Q: A phenylalanine sits on one of the strands that form this site on the target, a bacterial Tat pathway signal sequence domain protein. These are the sequences.

Target: MAQDKPAAESAPKEAIDIELNKLEPGNNGCRAFMVMHNGTARTYSNLQLDLVVFDPKGIIVDQLAVDMAPLSAGKTMVKVFEIAGHDCGNFGRVLLNDVLTCKAGDAAVEHCIDLLVPTSRAPIGFIK

Starting minibinder: SEFEKKYKKAEKKFKKFEKKFGKKNPDFVKNMRIVLDQAKISYDGMAFVEPIGSLKKLKKYAKEAKGEDGEKMEELIKMAIELLKLAKKKKQ

Predicted starting complex, target first:
């Protein structure tokens, strides 16, 4: 007998996808390319991410805050930043540790860490 | 620009510090280089980055160093923080 599944009612899940797409040598460090997709209805004026970087042995080698804003509602964008003072080969993993600032317009947005979905196409992982 | 003027001044002061105090303070020199480079990279068009790890280390070294090199460290840290603020403001 085929079971009628009760629909587990879930609203369409709003998410901010953040993909570590590429790492390449920069001028004074390792250049990271993040492909962002804002699947929410908000346009973010601040989205400051606390990133912790590990070496291949799992030891913390750096911590930095990167602001991915502005990020318009529904938009896919590339954000580029450099992790200064490090060779790309010295990284094993990136942790999205926290969201330090999250604003839409002038309004603070709560629990933005829950919206962020990290993935990676680079040879290292990007986790939450 | 205000950033470029202050960046050149900070670089000049950092080079003087490095010459006089660099051998005794290799970790300060390394981390100040990271912070100054990060400010410039952020200003030049990449996403704004605050180098949390390096700033914490710089502040620790300045507290541990007493006397003239500690005084110069505090001055350089203040200049670096101002540069980061200017780079952040450009992004707004």
């Amino acid at each position: 007998m085929a079971q009628d599944k009760p629909a587990a009612e879930s609203a369409p899940k709003e998410a901010i996808d953040i993909e570590l797409n590429k790492l390449e040598p920069g001028n004074n460090g390792c250049r990271a390319f993040m492909v962002m997709h804002n699947g929410t209805a908000r346009t973010y004026s601040n989205l400051q991410l606390d990133l912790v970087v590990f070496d291949p042995k799992g030891i913390i080698v750096d911590q930095l805050a990167v602001d991915m804003a502005p990020l318009s509602a529904g938009k896919t964008m590339v954000k580029v930043f450099e992790i200064a003072g490090h060779d790309c080969g010295n990284f094993g993993r990136v942790l999205l540790n926290d969201v330090l600032t999250c604003k839409a317009g002038d309004a603070a947005v709560e629990h933005c860490i829950d919206l962020l979905v990290p993935t990676s196409r680079a040879p290292i992982g990007f986790i939450k | 620009s205000e950033f470029e003027k202050k960046y050149k001044k900070a670089e000049k002061k950092f080079k003087k510090f490095e010459k006089k105090f660099g051998k005794k303070n290799p970790d300060f020199v390394k981390n100040m280089r990271i912070v100054l480079d990060q400010a410039k990279i952020s200003y030049d068009g990449m996403a704004f980055v605050e180098p949390i790890g390096s700033l914490k280390k710089l502040k620790k070294y300045a507290k541990e160093a007493k006397g003239e090199d500690g005084e110069k460290m505090e001055e350089l840290i203040k200049m670096a923080i101002e540069l980061l603020k200017l780079a952040k403001k450009k992004k707004q």

How do the two meet?

A: All structures and binding outcomes here come from computer prediction, not measurement. That phenylalanine is the target's Phe81, and the binder's Val49 rests against it, Leu64 and Val66. Binder residues 48, 50, 52 and 53 make backbone hydrogen bonds along the target strand from Gln63 to Asp67. The binder's second helix lies over target residues 82 to 85, where its Gln38 hydrogen-bonds to the backbone of Glu82 and Ala84.

Q: Each mutant is compared with the running best, initially the starting design. What does A47F do?

A: It ranks about the same. Ala47, in a binder loop, makes a backbone hydrogen bond with the target's Val80, whereas phenylalanine lies against Lys79 and Val80 without that bond. The binder's Met46 and Asp37 lose contacts while its Ile41 gains one, so the changes may cancel.

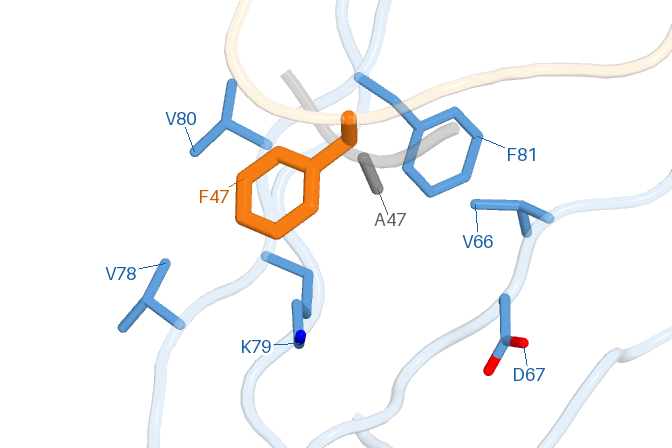
A47F near the target's Lys79, Val80 and Phe81, with the old side chain gray, the new one orange and target residues blue. These views use one predicted model apiece and draw its polar contacts as dashes; a bond that most other predictions lack is treated as absent in the text.

Q: And I52Y?

A: This replacement is predicted to weaken binding. Ile52, in the binder's third helix, touches the target's Gln63, Leu64 and Ala65 and bonds to the Gln63 backbone. Tyrosine keeps all that and reaches the target's Leu100 too. The contacts don't explain the decline, though a bulky ring may sit awkwardly so near the paired backbones.

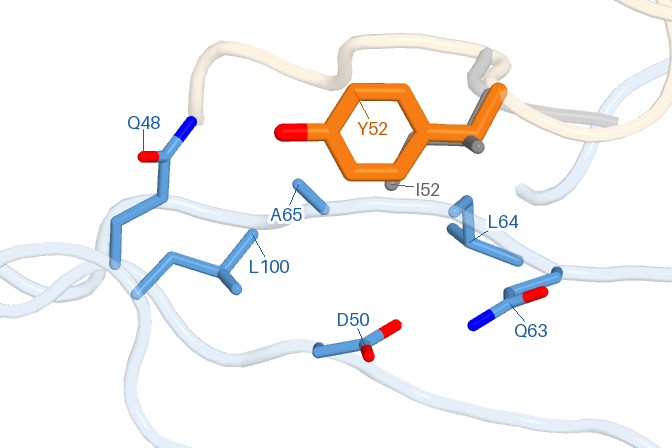
I52Y with the target's Gln63, Leu64, Ala65 and Leu100.

Q: What about D37Q+F48Y+K56R?

A: The ranking hardly moves. Gln37 still touches the target's Asn28, and Tyr48 keeps the backbone bond to its Asp67. Arg56 hydrogen-bonds to the target's Gln63, which lysine only grazes, but the set brings no net gain.

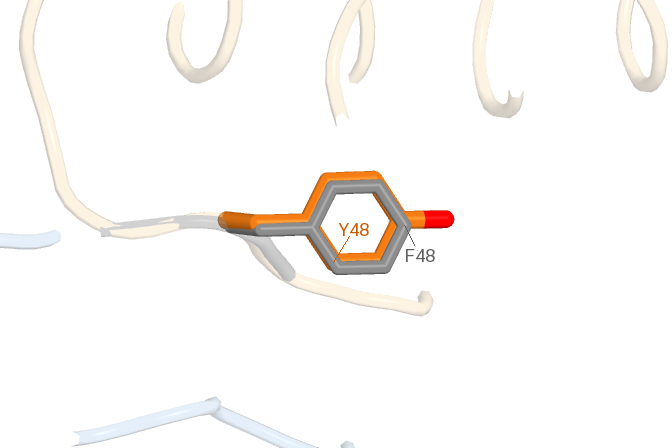
F48Y, with no target residue near enough to be drawn.

Q: How does F48I fare?

A: The modelled interaction gets weaker. Both side chains leave the backbone bond to the target's Asp67 intact, so the contacts offer no explanation. Since tyrosine is tolerated in the previous mutant, an aromatic ring may help hold this binder loop in shape.

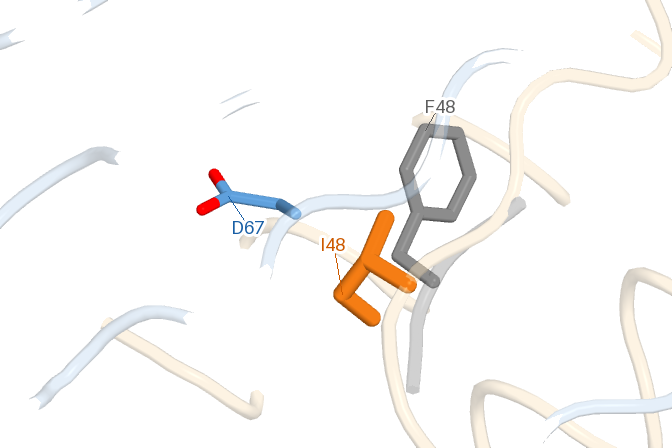
F48I beside the target's Asp67.

Q: Does D37K change anything?

A: Predicted binding stays level. Lysine touches the target's Asn28 as aspartate does, and the binder's Ile41 now reaches it too. Asparagine is neutral, which may be why reversing the charge on this helix matters so little.

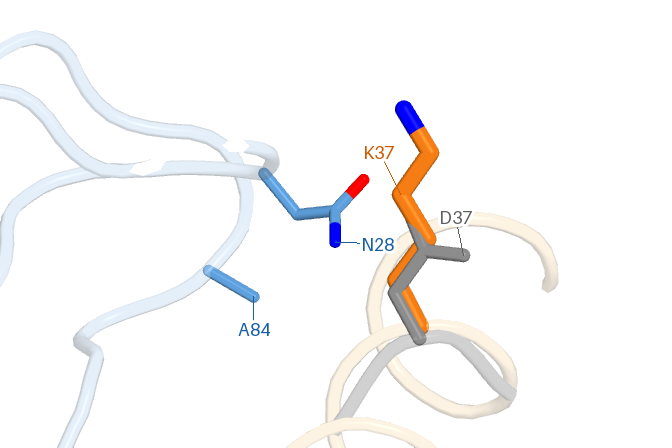
D37K with the target's Asn28 and Ala84.

Q: And another charge reversal, K56E?

A: It ranks alongside the running best. Lys56 only skims the target's Gln63, and glutamate makes no lasting contact, so there seems little to lose at this spot on the third helix.

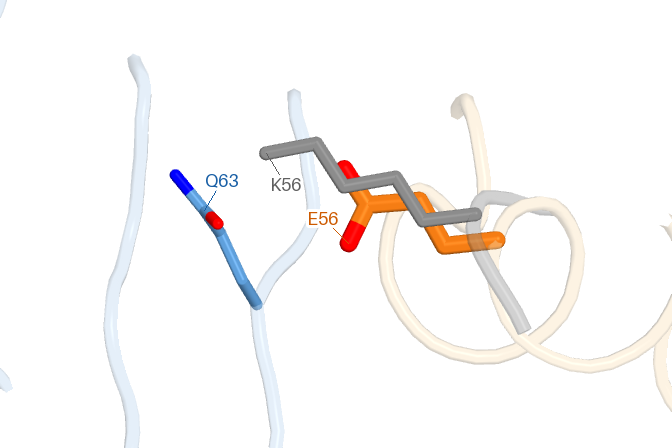
K56E near the target's Gln63.

Q: What happens with I52V?

A: It is predicted to strengthen binding and becomes the running best. Valine, one carbon smaller, keeps the backbone bond to the target's Gln63 and touches Gln63 and Leu64, but no longer Ala65. The binder's Met46 also loses the target's Arg31 and Phe81, and its Ala47 loses the bond to Val80. Those losses don't account for a gain, but together with the tyrosine result, the outcome suggests that a compact side chain lets the backbones settle together more easily.

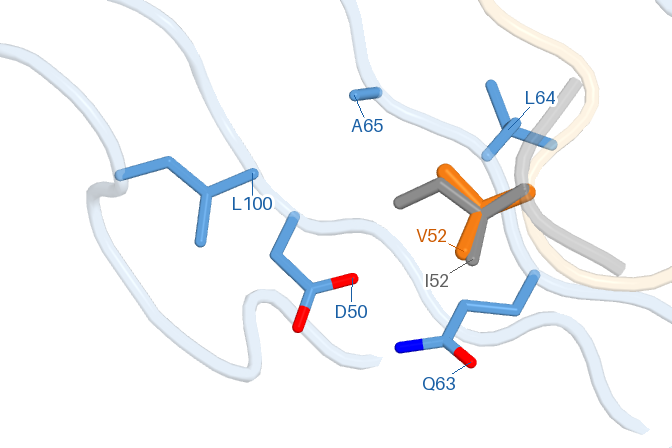
I52V with the target's Gln63, Leu64, Ala65 and Leu100.

Q: With Val52 in place, what does I34V+I41F+A47D do?

A: The modelled interaction is essentially unchanged. Val34 keeps the target's Ala84 but loses Gly85, while Phe41 adds Asn27 and Asn28 to its position's contacts with Glu82 and Ala84. Asp47 still touches the target's Lys79 and gains hydrogen bonds to the Val80 backbone. The interface is busier without ranking higher, and these replacements are not carried forward.

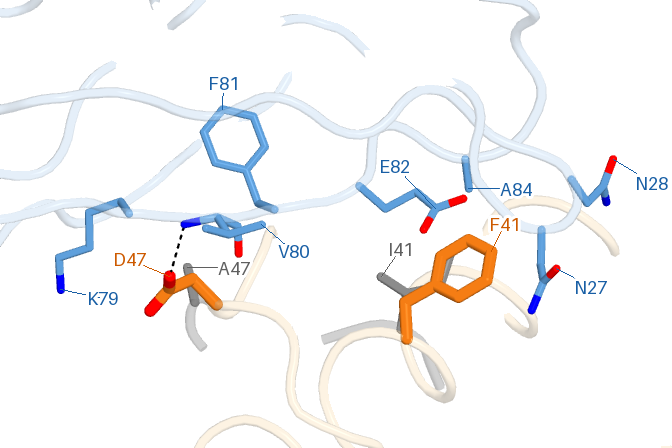
A47D and I41F with the target's Asn27, Asn28, Lys79, Val80, Glu82 and Ala84.

Q: And Q38R+F48M+E50R?

A: The ranking drops steeply, and the mutant has no reliably predicted placement on the target. Beforehand, Gln38 bonds to the backbone of the target's Glu82 and Ala84, Phe48 brushes target residues 65 to 67, and Glu50 pairs with the Ala65 backbone. Losing the glutamine's bonds or the aromatic ring could matter, but the three replacements can't be separated.

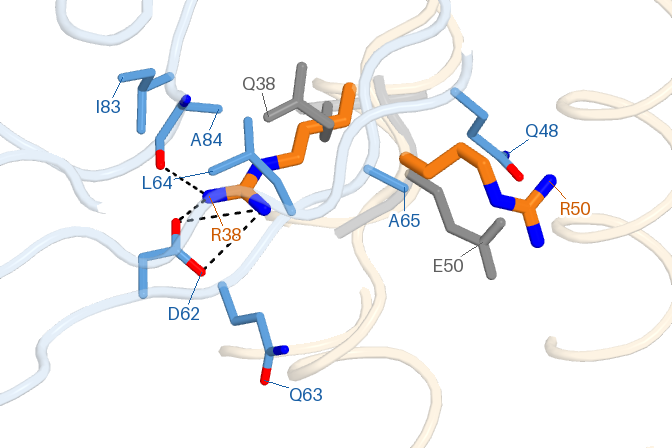
Q38R and E50R with the target's Gln48, Leu64, Ala65, Ile83 and Ala84.

Q: What about A47V?

A: This mutant ranks higher and takes over as the running best. Alanine touches only the target's Lys79, while valine reaches Phe81 as well. The binder's Phe48 regains its backbone bond to Asp67, although Met46 slips off Val80. A small branched hydrocarbon plausibly fits against the Phe81 ring, a contact that neither phenylalanine nor aspartate makes from this position.

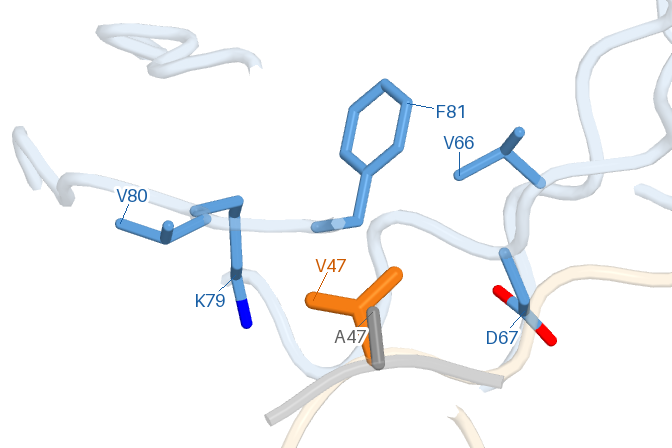
A47V with the target's Val66, Asp67, Lys79, Val80 and Phe81.

Q: On top of Val47 and Val52, how does E50I do?

A: It makes no appreciable difference to predicted binding. Position 50, on the binder's short strand, keeps its backbone bond to the target's Ala65, and isoleucine adds a nonpolar contact there. That alone is apparently not enough, so Glu50 stays.

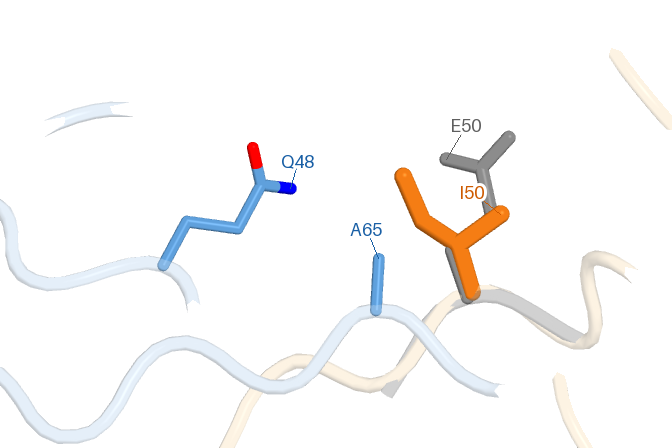
E50I with the target's Gln48 and Ala65.

Q: What comes of I34V+Q38H+P51V?

A: It is predicted to diminish binding sharply, leaving the binder's position uncertain. In the running best, Ile34 touches the target's Ala84 and Gly85, Gln38 bonds to the target backbone, and Pro51 just grazes Gln63 and Leu64. Val34 is tolerated in an earlier combination, so suspicion falls more on the other two replacements, without singling out either.

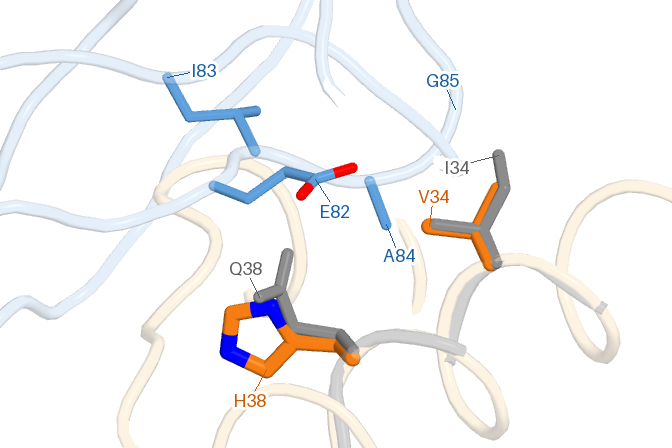
Q38H and I34V, laid onto the earlier design's pose, with the target's Glu82, Ile83, Ala84 and Gly85.

Q: And M46P?

A: The ranking holds steady. By now Met46 has no stable contact with the target, and proline only brushes its Val80. The binder loop seems to accept the stiffer residue, but the running best stays as it is.

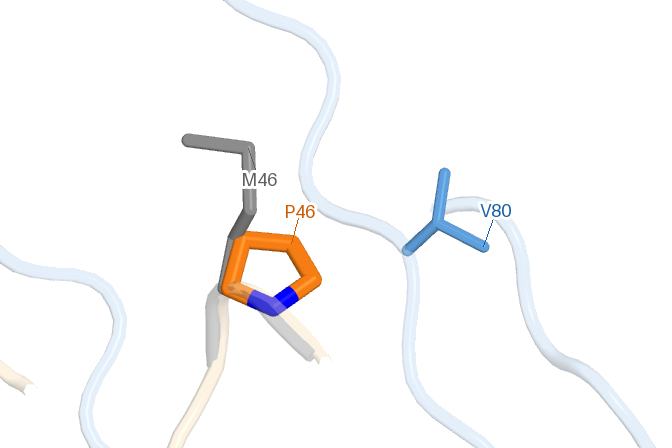
M46P near the target's Val80.

Q: How about D37A+Q38Y+E50I?

A: The modelled interaction gets much weaker. Ala37 loses the target's Asn28, and Ile50 behaves as it does alone. Tyr38 lies against the target's Leu64, Ile83 and Ala84 and keeps a bond to the Ala84 backbone, but the bond to Glu82 goes, as does the binder's Ile34 contact with Ala84. Glutamine's amide can both donate and accept hydrogen bonds, which suits exposed backbone. Its loss is the likeliest cause, though not isolated from D37A.

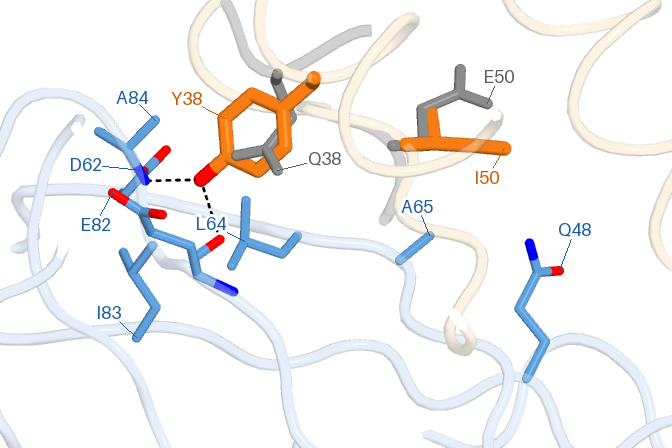
Q38Y and E50I with the target's Leu64, Ala65, Glu82, Ile83 and Ala84.

Q: What does E50F do?

A: It ranks much like the running best. The backbone bond to the target's Ala65 persists and the ring adds no contact, while the binder's Lys56 loses a hydrogen bond it has by now formed with Gln63. Position 50 appears to work mainly through its backbone.

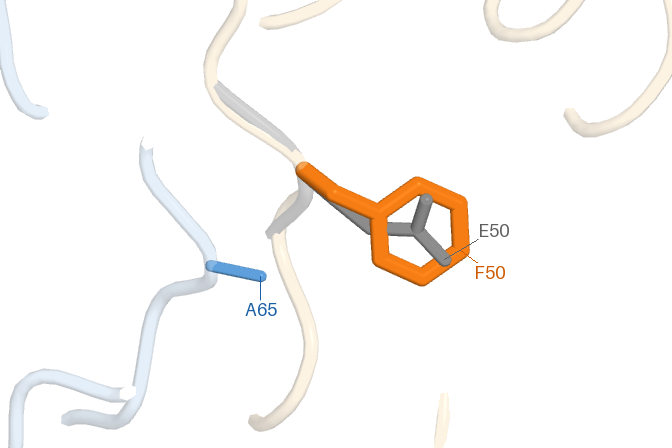
E50F beside the target's Ala65.

Q: And P51L?

A: This single replacement is predicted to weaken binding greatly. Pro51, on the binder's strand, makes only glancing contact with the target's Gln63 and Leu64. Leucine also brushes Asp62, Ile83 and Ala84 without settling against any. Meanwhile the binder's Val52 loses Leu64, Asp37 loses Asn28, and Lys56 loses its bond to Gln63. Proline restricts the backbone, so it probably sets the shape where the strand runs into the third helix.

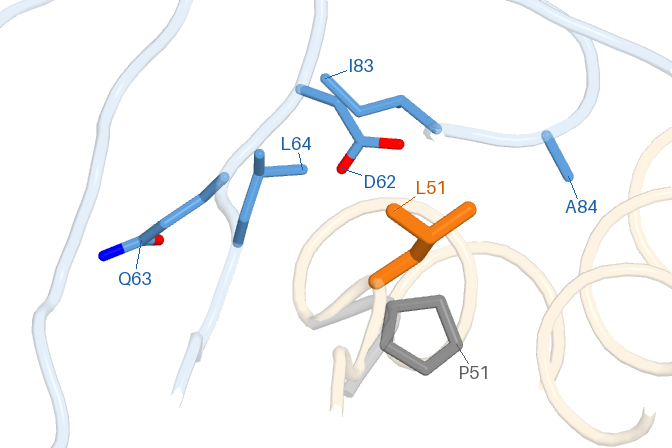
P51L with the target's Asp62, Gln63, Leu64, Ile83 and Ala84.

Q: What is the result of I41L+M46P+E50I?

A: The combination is predicted to boost binding and becomes the running best. Leu41 touches the target's Glu82 as isoleucine does, Pro46 skims Val80, and Ile50 adds its contact with Ala65. M46P and E50I each change little alone, and I41L has no mutant of its own, so the gain could come from the leucine or from small effects adding up.

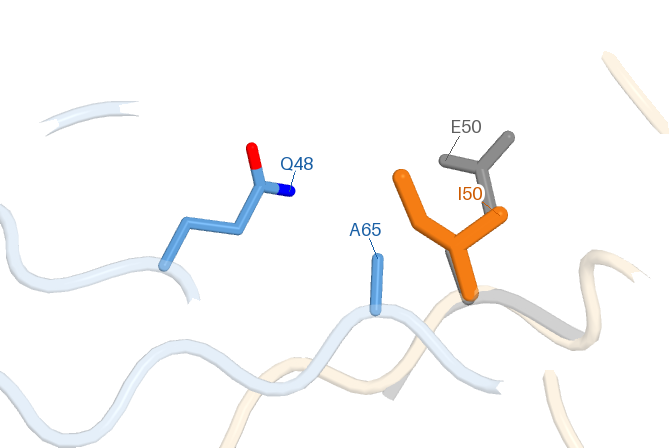
E50I with the target's Gln48 and Ala65.

Q: From there, what about F48I+V49I+I50K?

A: It ranks far lower, with no dependable model of the complex. The replacements alter three consecutive binder residues: Phe48 and Ile50, which bond to the backbone of the target's Asp67 and Ala65, and Val49, which nestles against Leu64, Val66 and Phe81. F48I is unfavorable alone in the starting design, and a larger residue 49 might crowd its patch, but each one's share is unknown.

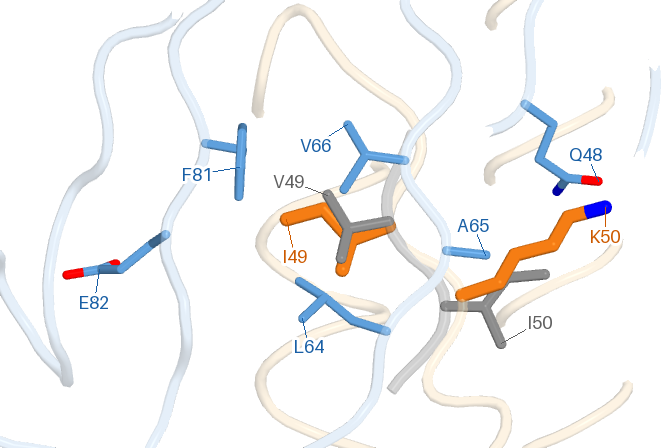
V49I and I50K with the target's Leu64, Ala65, Val66 and Phe81.

Q: And V49I+P51Y+V52K?

A: Predicted binding falls off heavily, and the binder's placement is again unresolved. The mutant enlarges Val49 at the target's hydrophobic patch, removes Pro51 beside Gln63 and Leu64, and puts a long charged side chain where Val52 touches those same two residues. This fits the earlier results at binder positions 51 and 52, without showing which replacement matters most.

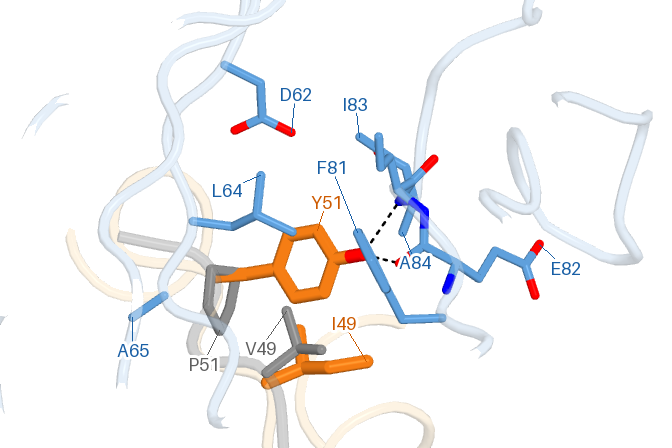
V49I and P51Y with the target's Asp62, Leu64, Phe81, Ile83 and Ala84.

Q: Which design ranks highest overall?

A: The one carrying I41L+M46P+A47V+E50I+I52V. It ranks far above the starting design, and its interface is predicted with confidence.

Final design: SEFEKKYKKAEKKFKKFEKKFGKKNPDFVKNMRIVLDQAKLSYDGPVFVIPVGSLKKLKKYAKEAKGEDGEKMEELIKMAIELLKLAKKKKQ

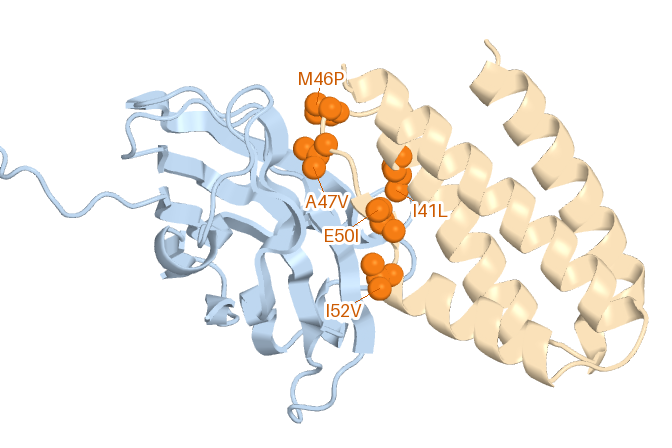
The whole final complex, with the target pale blue, the binder pale orange and the side chains that differ from the start as orange spheres.

Q: What does this target want from a binder?

A: The predictions favor backbone pairing along the target's Gln63, Ala65 and Asp67, supplied by binder residues 48, 50, 52 and 53. Around it they favor compact hydrophobic side chains: Val47 against the target's Lys79 and Phe81, Val49 against Leu64, Val66 and Phe81, and Val52 against Gln63 and Leu64. Proline at binder position 51 and an aromatic ring at 48 seem to support that arrangement despite touching little themselves.

On the binder's second helix, they favor keeping Gln38 for the backbone of the target's Glu82 and Ala84, flanked by nonpolar residues at 34 and 41. Every mutant replacing Gln38 or Val49 ranks far lower, though each has other replacements too. Binder positions 37, 46, 50 and 56 are more forgiving, and Leu41, Pro46 and Ile50 are favored as a set. The models argue against a bulky ring at 52, isoleucine at 48 and giving up Pro51, and extra contacts alone are a poor guide to stronger predicted binding.